Side-chain changes in a minibinder against a Bacillota minor capsid protein

Target, the minor capsid protein (possibly a single domain of it): MNIAKDISTLLQSITNNICIDEMQDDGTDNCITVYHSGGNKPQYFFGGTKQIENPSIQVRVRHQNRKDALNWCYKVKNILDGKSNFTINNNNYILVTLSSDILNLGRDNQGRVHYSLNFNIQVTRNN

Starting binder, 65 residues: SLEDDAKLLEHAIELIALAIEGRRKALAAGDDSRESRDEFVHLLQMAAPILRVIARNAEERRRAQ

The two are predicted to dock like this:
């Protein structure tokens, strides 16, 4: 199960420049990177048979232009927050919710603007 | 859609039912550990955002009328 990769496919309408779990300083300036950011481990609650996963992801927007960076952030938020009942790669996504709104991380050494958004996910797996 | 919200509601009900029945069984078996209490709370914590999204979707539909 690769939650960050699955979620990244939903963001392709914003840009083709999407990275998973790492952002390269000398890579494409205007990009989105999706990180696994933890969450709760998979559990069989009370010894039951249902496996429920509650992972978290962070979406980072890097862009040369602040207005465009912020516009990308709102597109990410619009696509993901509240998205429910969809399946990617045999993973059943029940709900994606914004857990931390758009955060300005400042500029990097090359003057590119960075923003982050955090999401909590509820997902089960088909076998 | 209303169908999507109904599926979300069914899932929230399942989470709450699992929390109640699982905790009841644990207590009947003498298990009042931190782990058992945390599982109960965690299931409810997963149900709450589902219900908030359902409520938000219902309000948006009412405002669109």
């Amino acid at each position: 199960m690769n939650i960050a990769k699955d979620i990244s496919t939903l963001l392709q309408s914003i840009t083709n420049n999407i990275c998973i779990d790492e952002m390269q300083d000398d890579g494409t300036d205007n990009c989105i990177t999706v990180y696994h950011s933890g969450g709760n481990k998979p559990q069989y609650f009370f010894g039951g048979t249902k496996q429920i996963e509650n992972p978290s992801i962070q979406v980072r927007v890097r862009h040369q232009n602040r207005k465009d960076a912020l516009n990308w952030c709102y597109k990410v938020k619009n696509i993901l927050d509240g998205k429910s009942n969809f399946t990617i790669n045999n993973n059943n996504y029940i709900l994606v919710t914004l857990s931390s709104d758009i955060l300005n991380l400042g500029r990097d050494n090359q003057g590119r603007v960075h923003y982050s958004l955090n999401f909590n996910i509820q997902v089960t797996r088909n076998n | 859609s209303l169908e999507d919200d109904a599926k979300l509601l069914e899932h929230a009900i399942e989470l709450i039912a699992l929390a109640i029945e699982g905790r009841r069984k644990a207590l009947a078996a003498g298990d009042d550990s931190r782990e058992s209490r945390d599982e109960f709370v965690h299931l409810l914590q997963m149900a709450a955002p589902i219900l908030r999204v359902i409520a938000r979707n219902a309000e948006e539909r009412r405002r669109a009328q």

The site combined target strand residues (Asn85, Ile94, Leu95, Thr97, Asn120, Gln122) with loop residues, including Phe45, Phe46, Lys50, Ile52, Asn54, Asp81, Gly82 and Ser84. The binder met it with two helices. Every structure and effect on binding described here came from a computer model's prediction and rating of the interface, and none was measured. Each step altered the working design, the best one up to that point.

In step 1, p.Ala26Lys/p.Phe40Ala was computed to be roughly neutral. Both positions, in helices 1 and 2 respectively, went from grazing target Phe46 to packing against it, and binder Arg23 joined them. The added contact brought no clear benefit, and the starting design stayed.

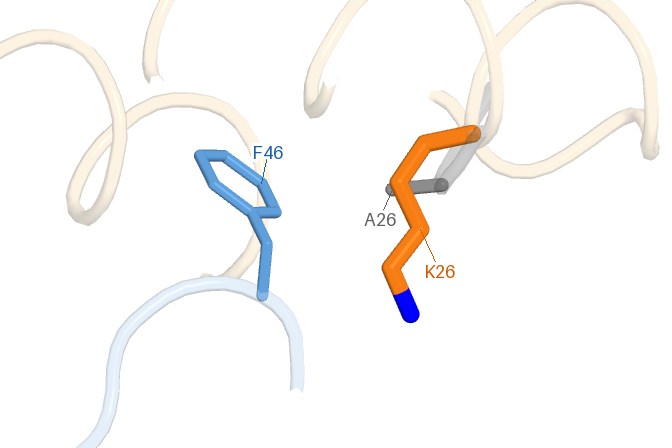
The p.Ala26Lys change beside target Phe46, with the old side chain gray, the new one orange and target residues blue. These views use one predicted model apiece and draw its polar contacts as dashes; some don't hold up in repeat predictions, and the text doesn't count them.

In step 2, p.Lys7Glu/p.Leu8Phe was far inferior by the score. In helix 1, Lys7 had rested on target Asn85, and Leu8 on target Ser84 and Ile94. The variant could not be docked reliably, leaving the effects of charge reversal and a bulkier ring unresolved.

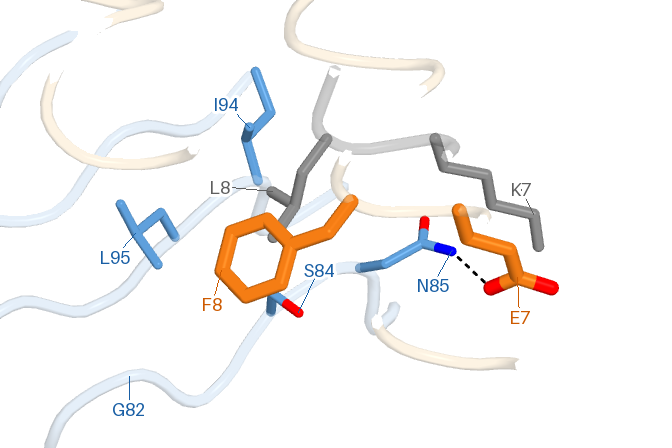
The p.Lys7Glu/p.Leu8Phe changes near target Ser84, Asn85 and Ile94.

Step 3, p.Val53Gln, was computed to be favorable and became the working design. Valine in helix 2 had touched target Leu95. Glutamine kept that contact and also reached target Gly82, so its extra length may have helped.

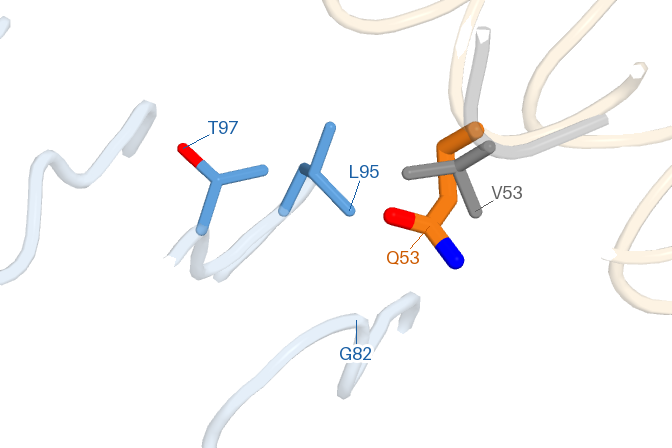
The p.Val53Gln change with target Gly82, Leu95 and Thr97.

Step 4, p.Arg23Phe, scored about level and was not kept. Either side chain at this helix 1 position only brushed target Phe46, so the new ring found little to stack on. Binder His42 lost its hydrogen bond and packing with target Asn40 at no evident cost.

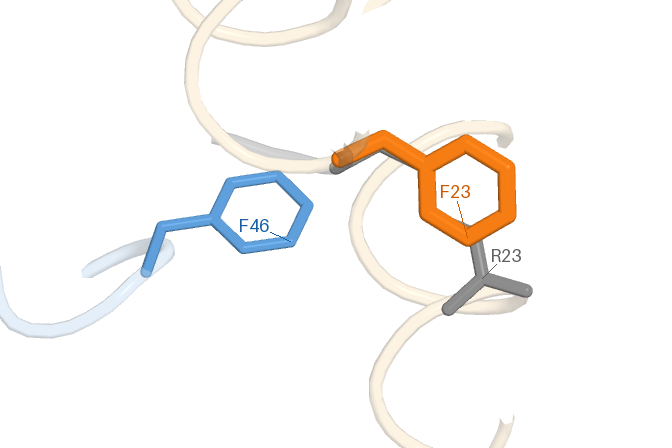
The p.Arg23Phe change beside target Phe46.

The p.Leu15Ile change of step 5 was computed to be unfavorable. Leucine in helix 1 had skimmed target Ile52 and Gln122, whereas isoleucine packed on Ile52, and binder Ile50 gained target Ile94. However, binder Glu39 lost its hydrogen bond to the target Phe46 backbone, His42 its bond to target Asn40, and Met46 its packing on target Asn54. Branching close to the backbone may have shifted how the helices sat.

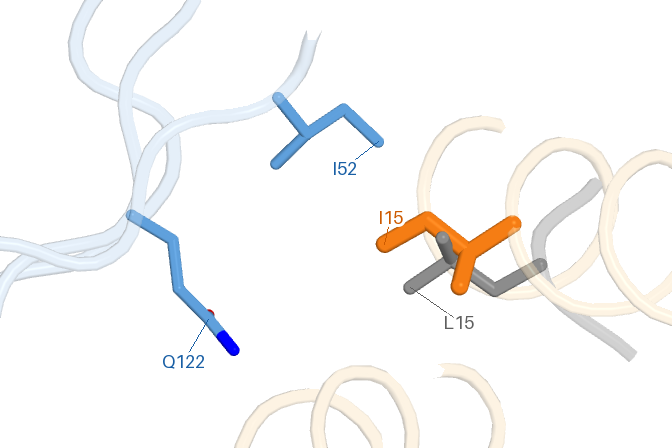
The p.Leu15Ile change with target Ile52 and Gln122.

Step 6 tested p.Leu8Asn, which was far inferior by the score. No dependable binding mode emerged. This lone change suggested that a short polar amide could not replace leucine's hydrophobic fit against target Ile94 and Ser84.

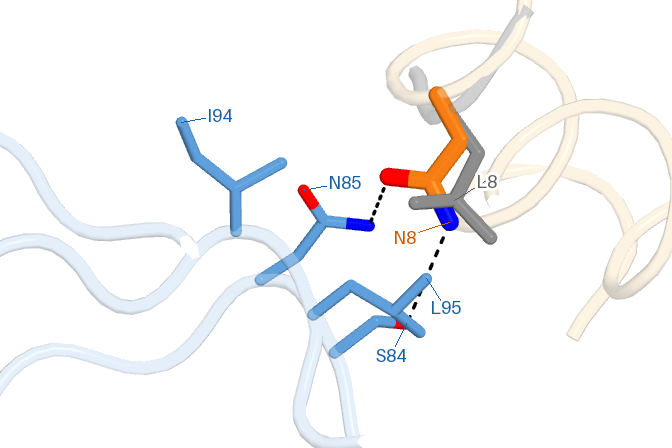
The p.Leu8Asn change near target Ser84, Asn85, Ile94 and Leu95.

In step 7, p.Leu43Met/p.Met46Gln made little computed difference and was set aside. In helix 2, Met43 held target Phe46 but released Phe45. Gln46 also left Phe45, while touching target Gln43 and adding side-chain hydrogen bonds to target Asn54 and Gln122. Binder His42 lost target Asn40 and Phe45, while Leu15 and Ile50 gained packing. The gains and losses apparently balanced.

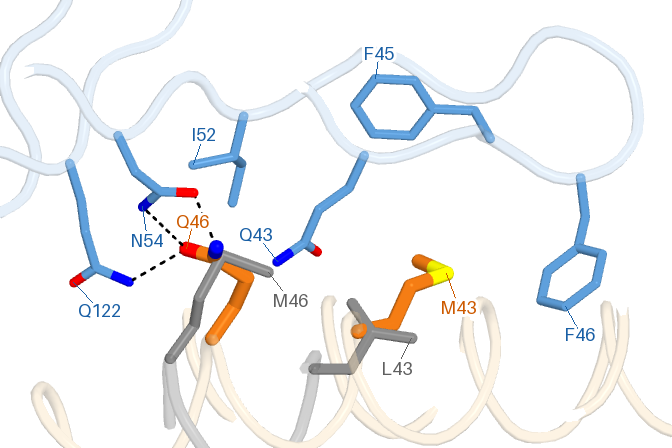
The p.Leu43Met/p.Met46Gln changes with target Phe45, Phe46, Asn54 and Gln122.

For step 8, p.Glu10Arg/p.Ile50Val was superior by the score, and both changes were carried forward. Position 10 in helix 1 had no lasting target contact before or after. In helix 2, the smaller Val50 packed on target Leu95 where isoleucine had leaned on target Gln122, and binder His11 gained a hydrogen bond to Gln122. That rearrangement was a plausible cause, though neither change was tested alone.

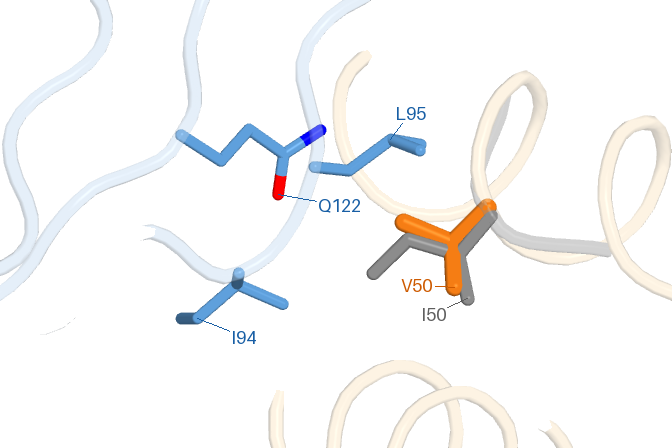
The p.Ile50Val change with target Ile94, Leu95 and Gln122.

Step 9, p.Leu43Phe, was inferior by the score. Leucine had lain against target Phe45 and Phe46, but phenylalanine met target Gln43 instead. Binder Glu39 lost its hold on Phe46, and His42 traded Phe45 for Gln43. The ring was probably too bulky to nestle against this aromatic loop.

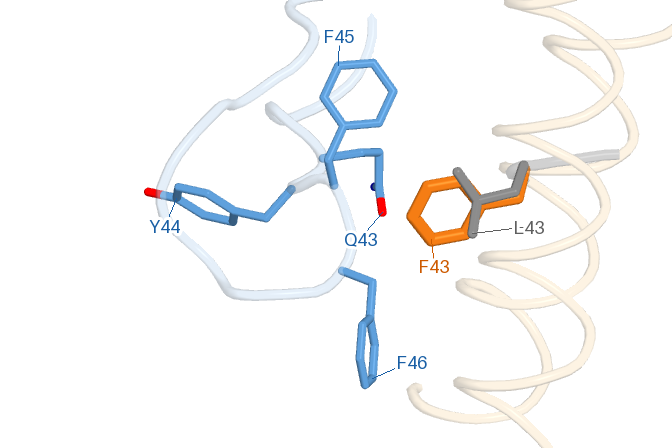
The p.Leu43Phe change with target Gln43, Phe45 and Phe46.

In step 10, p.Leu8Gln/p.Glu14Gln was computed to be strongly unfavorable. The position of the binder became uncertain. Glu14 in helix 1, initially salt-bridged to target Lys50, had by then been only in marginal contact with it. Losing the leucine from target Ser84 and Ile94 seemed the likelier cause, in line with step 6.

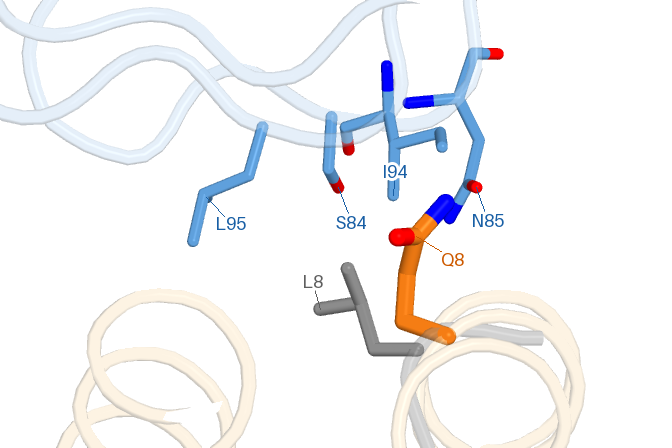
The p.Leu8Gln change laid onto the earlier design's pose, near target Ser84 and Ile94.

Step 11 brought p.His11Lys/p.Glu39Arg, far inferior by the score. Lys11 in helix 1 still touched target Ile94, but lost histidine's hydrogen bond to target Gln122 and put a positive charge near target Lys50. Arg39 in helix 2 kept only packing on target Phe46, giving up Phe45 and the backbone hydrogen bond. Binder His42 and Leu43 also came off that loop. Either change could have contributed.

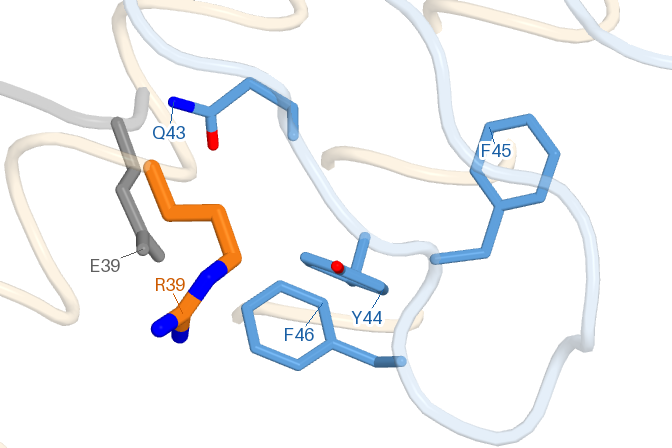
The p.Glu39Arg change with target Gln43, Tyr44, Phe45 and Phe46.

With p.Glu14Asp in step 12, the score was essentially unchanged, and glutamate stayed. Both acids made only glancing contact with target Lys50, which may explain why shortening the side chain mattered little.

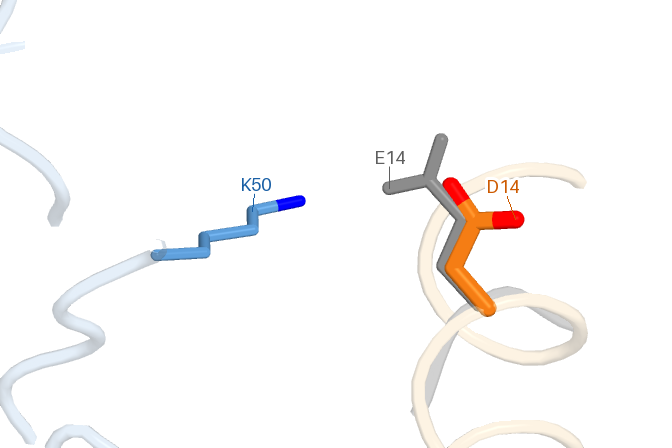
The p.Glu14Asp change beside target Lys50.

Step 13, p.Glu14Tyr/p.Met46Tyr, was computed to be unfavorable. Tyr14 remained at the fringe of target Lys50. Tyr46 kept target Ile52, Asn54 and the backbone hydrogen bond to Gln122, but exchanged packing on Gln122 for Phase45's ring. Binder Leu18 lost target Phe45, His42 its hydrogen bond to target Asn54, and Val50 its contact with target Leu95. Crowding by Tyr46 was one possible reason, the loss of Glu14's charge another.

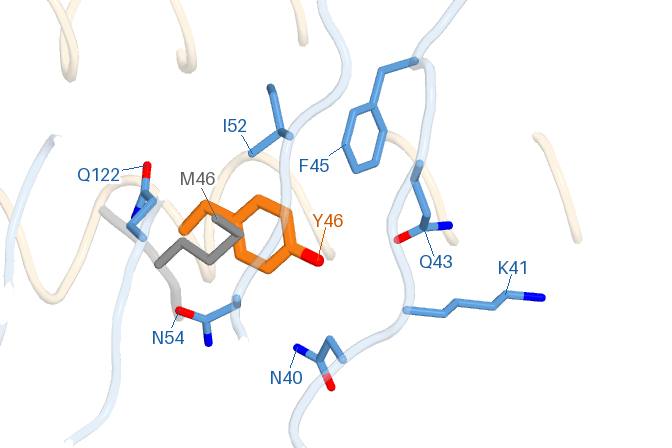
The p.Met46Tyr change with target Phe45, Ile52, Asn54 and Gln122.

The p.Leu8Phe/p.Met46Gln pair in step 14 was far inferior by the score. The model found no convincing placement. Gln46 had been tolerated alongside Met43 in step 7, so suspicion fell on Phe8, which may have been too large for the spot by target Ser84 and Ile94.

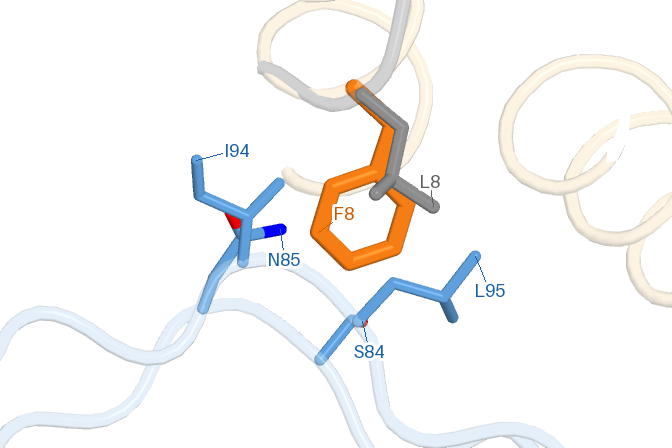
The p.Leu8Phe change laid onto the earlier design's pose, near target Ser84 and Ile94.

In step 15, p.Pro49Glu was computed to be favorable and entered the working design. Proline in helix 2 had scarcely reached target Leu95 and Gln122. Glutamate hydrogen-bonded to target Thr97 and Gln122 and packed on Thr97, pairing a carboxylate with polar strand residues. Removing a proline may also have steadied the helix. Binder Leu15 gained target Ile52, while Leu18, Val50 and Gln53 lost packing on target Phe45, Leu95 and Gly82, respectively.

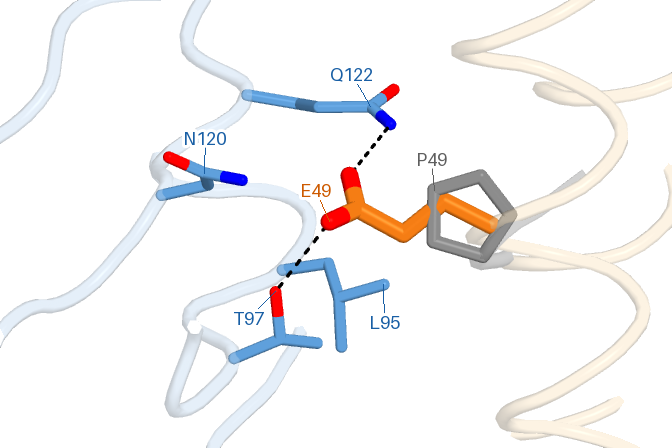
The p.Pro49Glu change with target Leu95, Thr97, Asn120 and Gln122.

Step 16, p.Glu39Arg/p.Leu43Glu, was inferior by the score. Both positions had gripped target Phe45 and Phe46, and now only grazed target Gln43. Binder His42 and Met46 also left Phe45, and Arg56 lost its salt bridge to target Asp81, although His11 gained target Ile52. The new charged pair appeared ill suited to the aromatic loop.

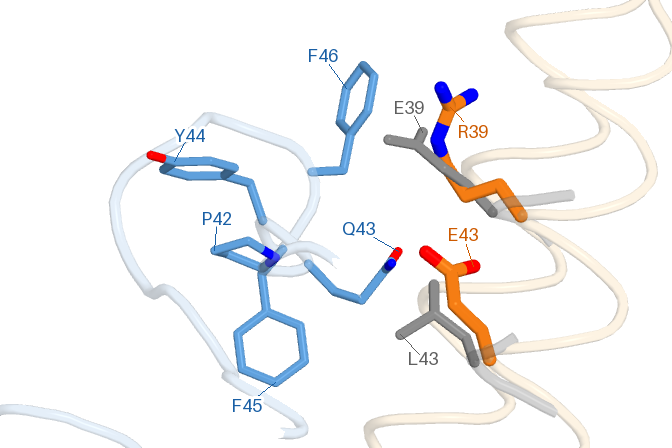
The p.Glu39Arg/p.Leu43Glu changes with target Gln43, Phe45 and Phe46.

In step 17, p.Val50Arg was computed to be strongly unfavorable. Valine had only lightly touched target Leu95 and Gln122, yet the variant gave no trustworthy complex. A long, charged side chain probably could not be accommodated there.

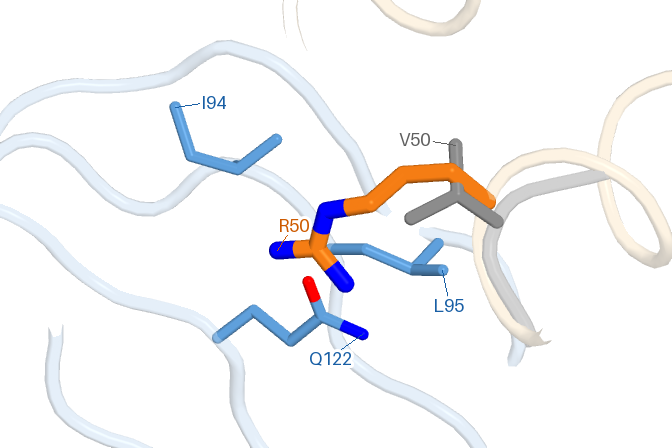
The p.Val50Arg change laid onto the earlier design's pose, near target Ile94, Leu95 and Gln122.

The best design overall came from step 15 and carried p.Glu10Arg/p.Pro49Glu/p.Ile50Val/p.Val53Gln. It was far superior to the start by the score, with a confidently predicted interface.

Final binder: SLEDDAKLLRHAIELIALAIEGRRKALAAGDDSRESRDEFVHLLQMAAEVLRQIARNAEERRRAQ

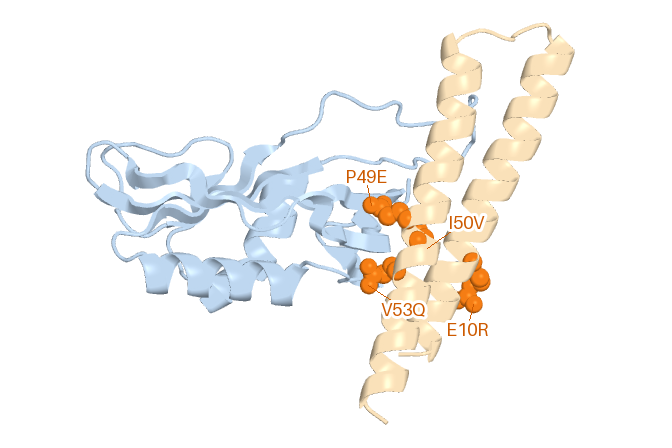
The whole final complex, with the target pale blue, the binder pale orange and side chains that differ from the start as orange spheres.

On helix 1, the predictions favored Leu8 against target Ser84 and Ile94, His11 bonding to target Gln122, and leucine over isoleucine at position 15 beside target Ile52. On helix 2, they favored Glu39 and Leu43 at the target's Phe45 and Phe46 loop, and a flexible methionine, or perhaps glutamine, at position 46 by target Asn54 and Gln122. They also favored Glu49 bonding to target Thr97 and Gln122, a small hydrophobic residue at position 50, and Gln53 over target Leu95. Around this core, binder Asp4 and Lys7 met target Asn85, His42 met target Phe45 and Asn54, and Glu14 and Arg56 formed salt bridges with target Lys50 and Asp81.

The predictions disfavored polar residues at binder position 8, phenylalanine at 43 and arginine at 50. Variants with an aromatic ring at 8 or 46, lysine at 11 or arginine at 39 also fared poorly, though each was seen only alongside another change.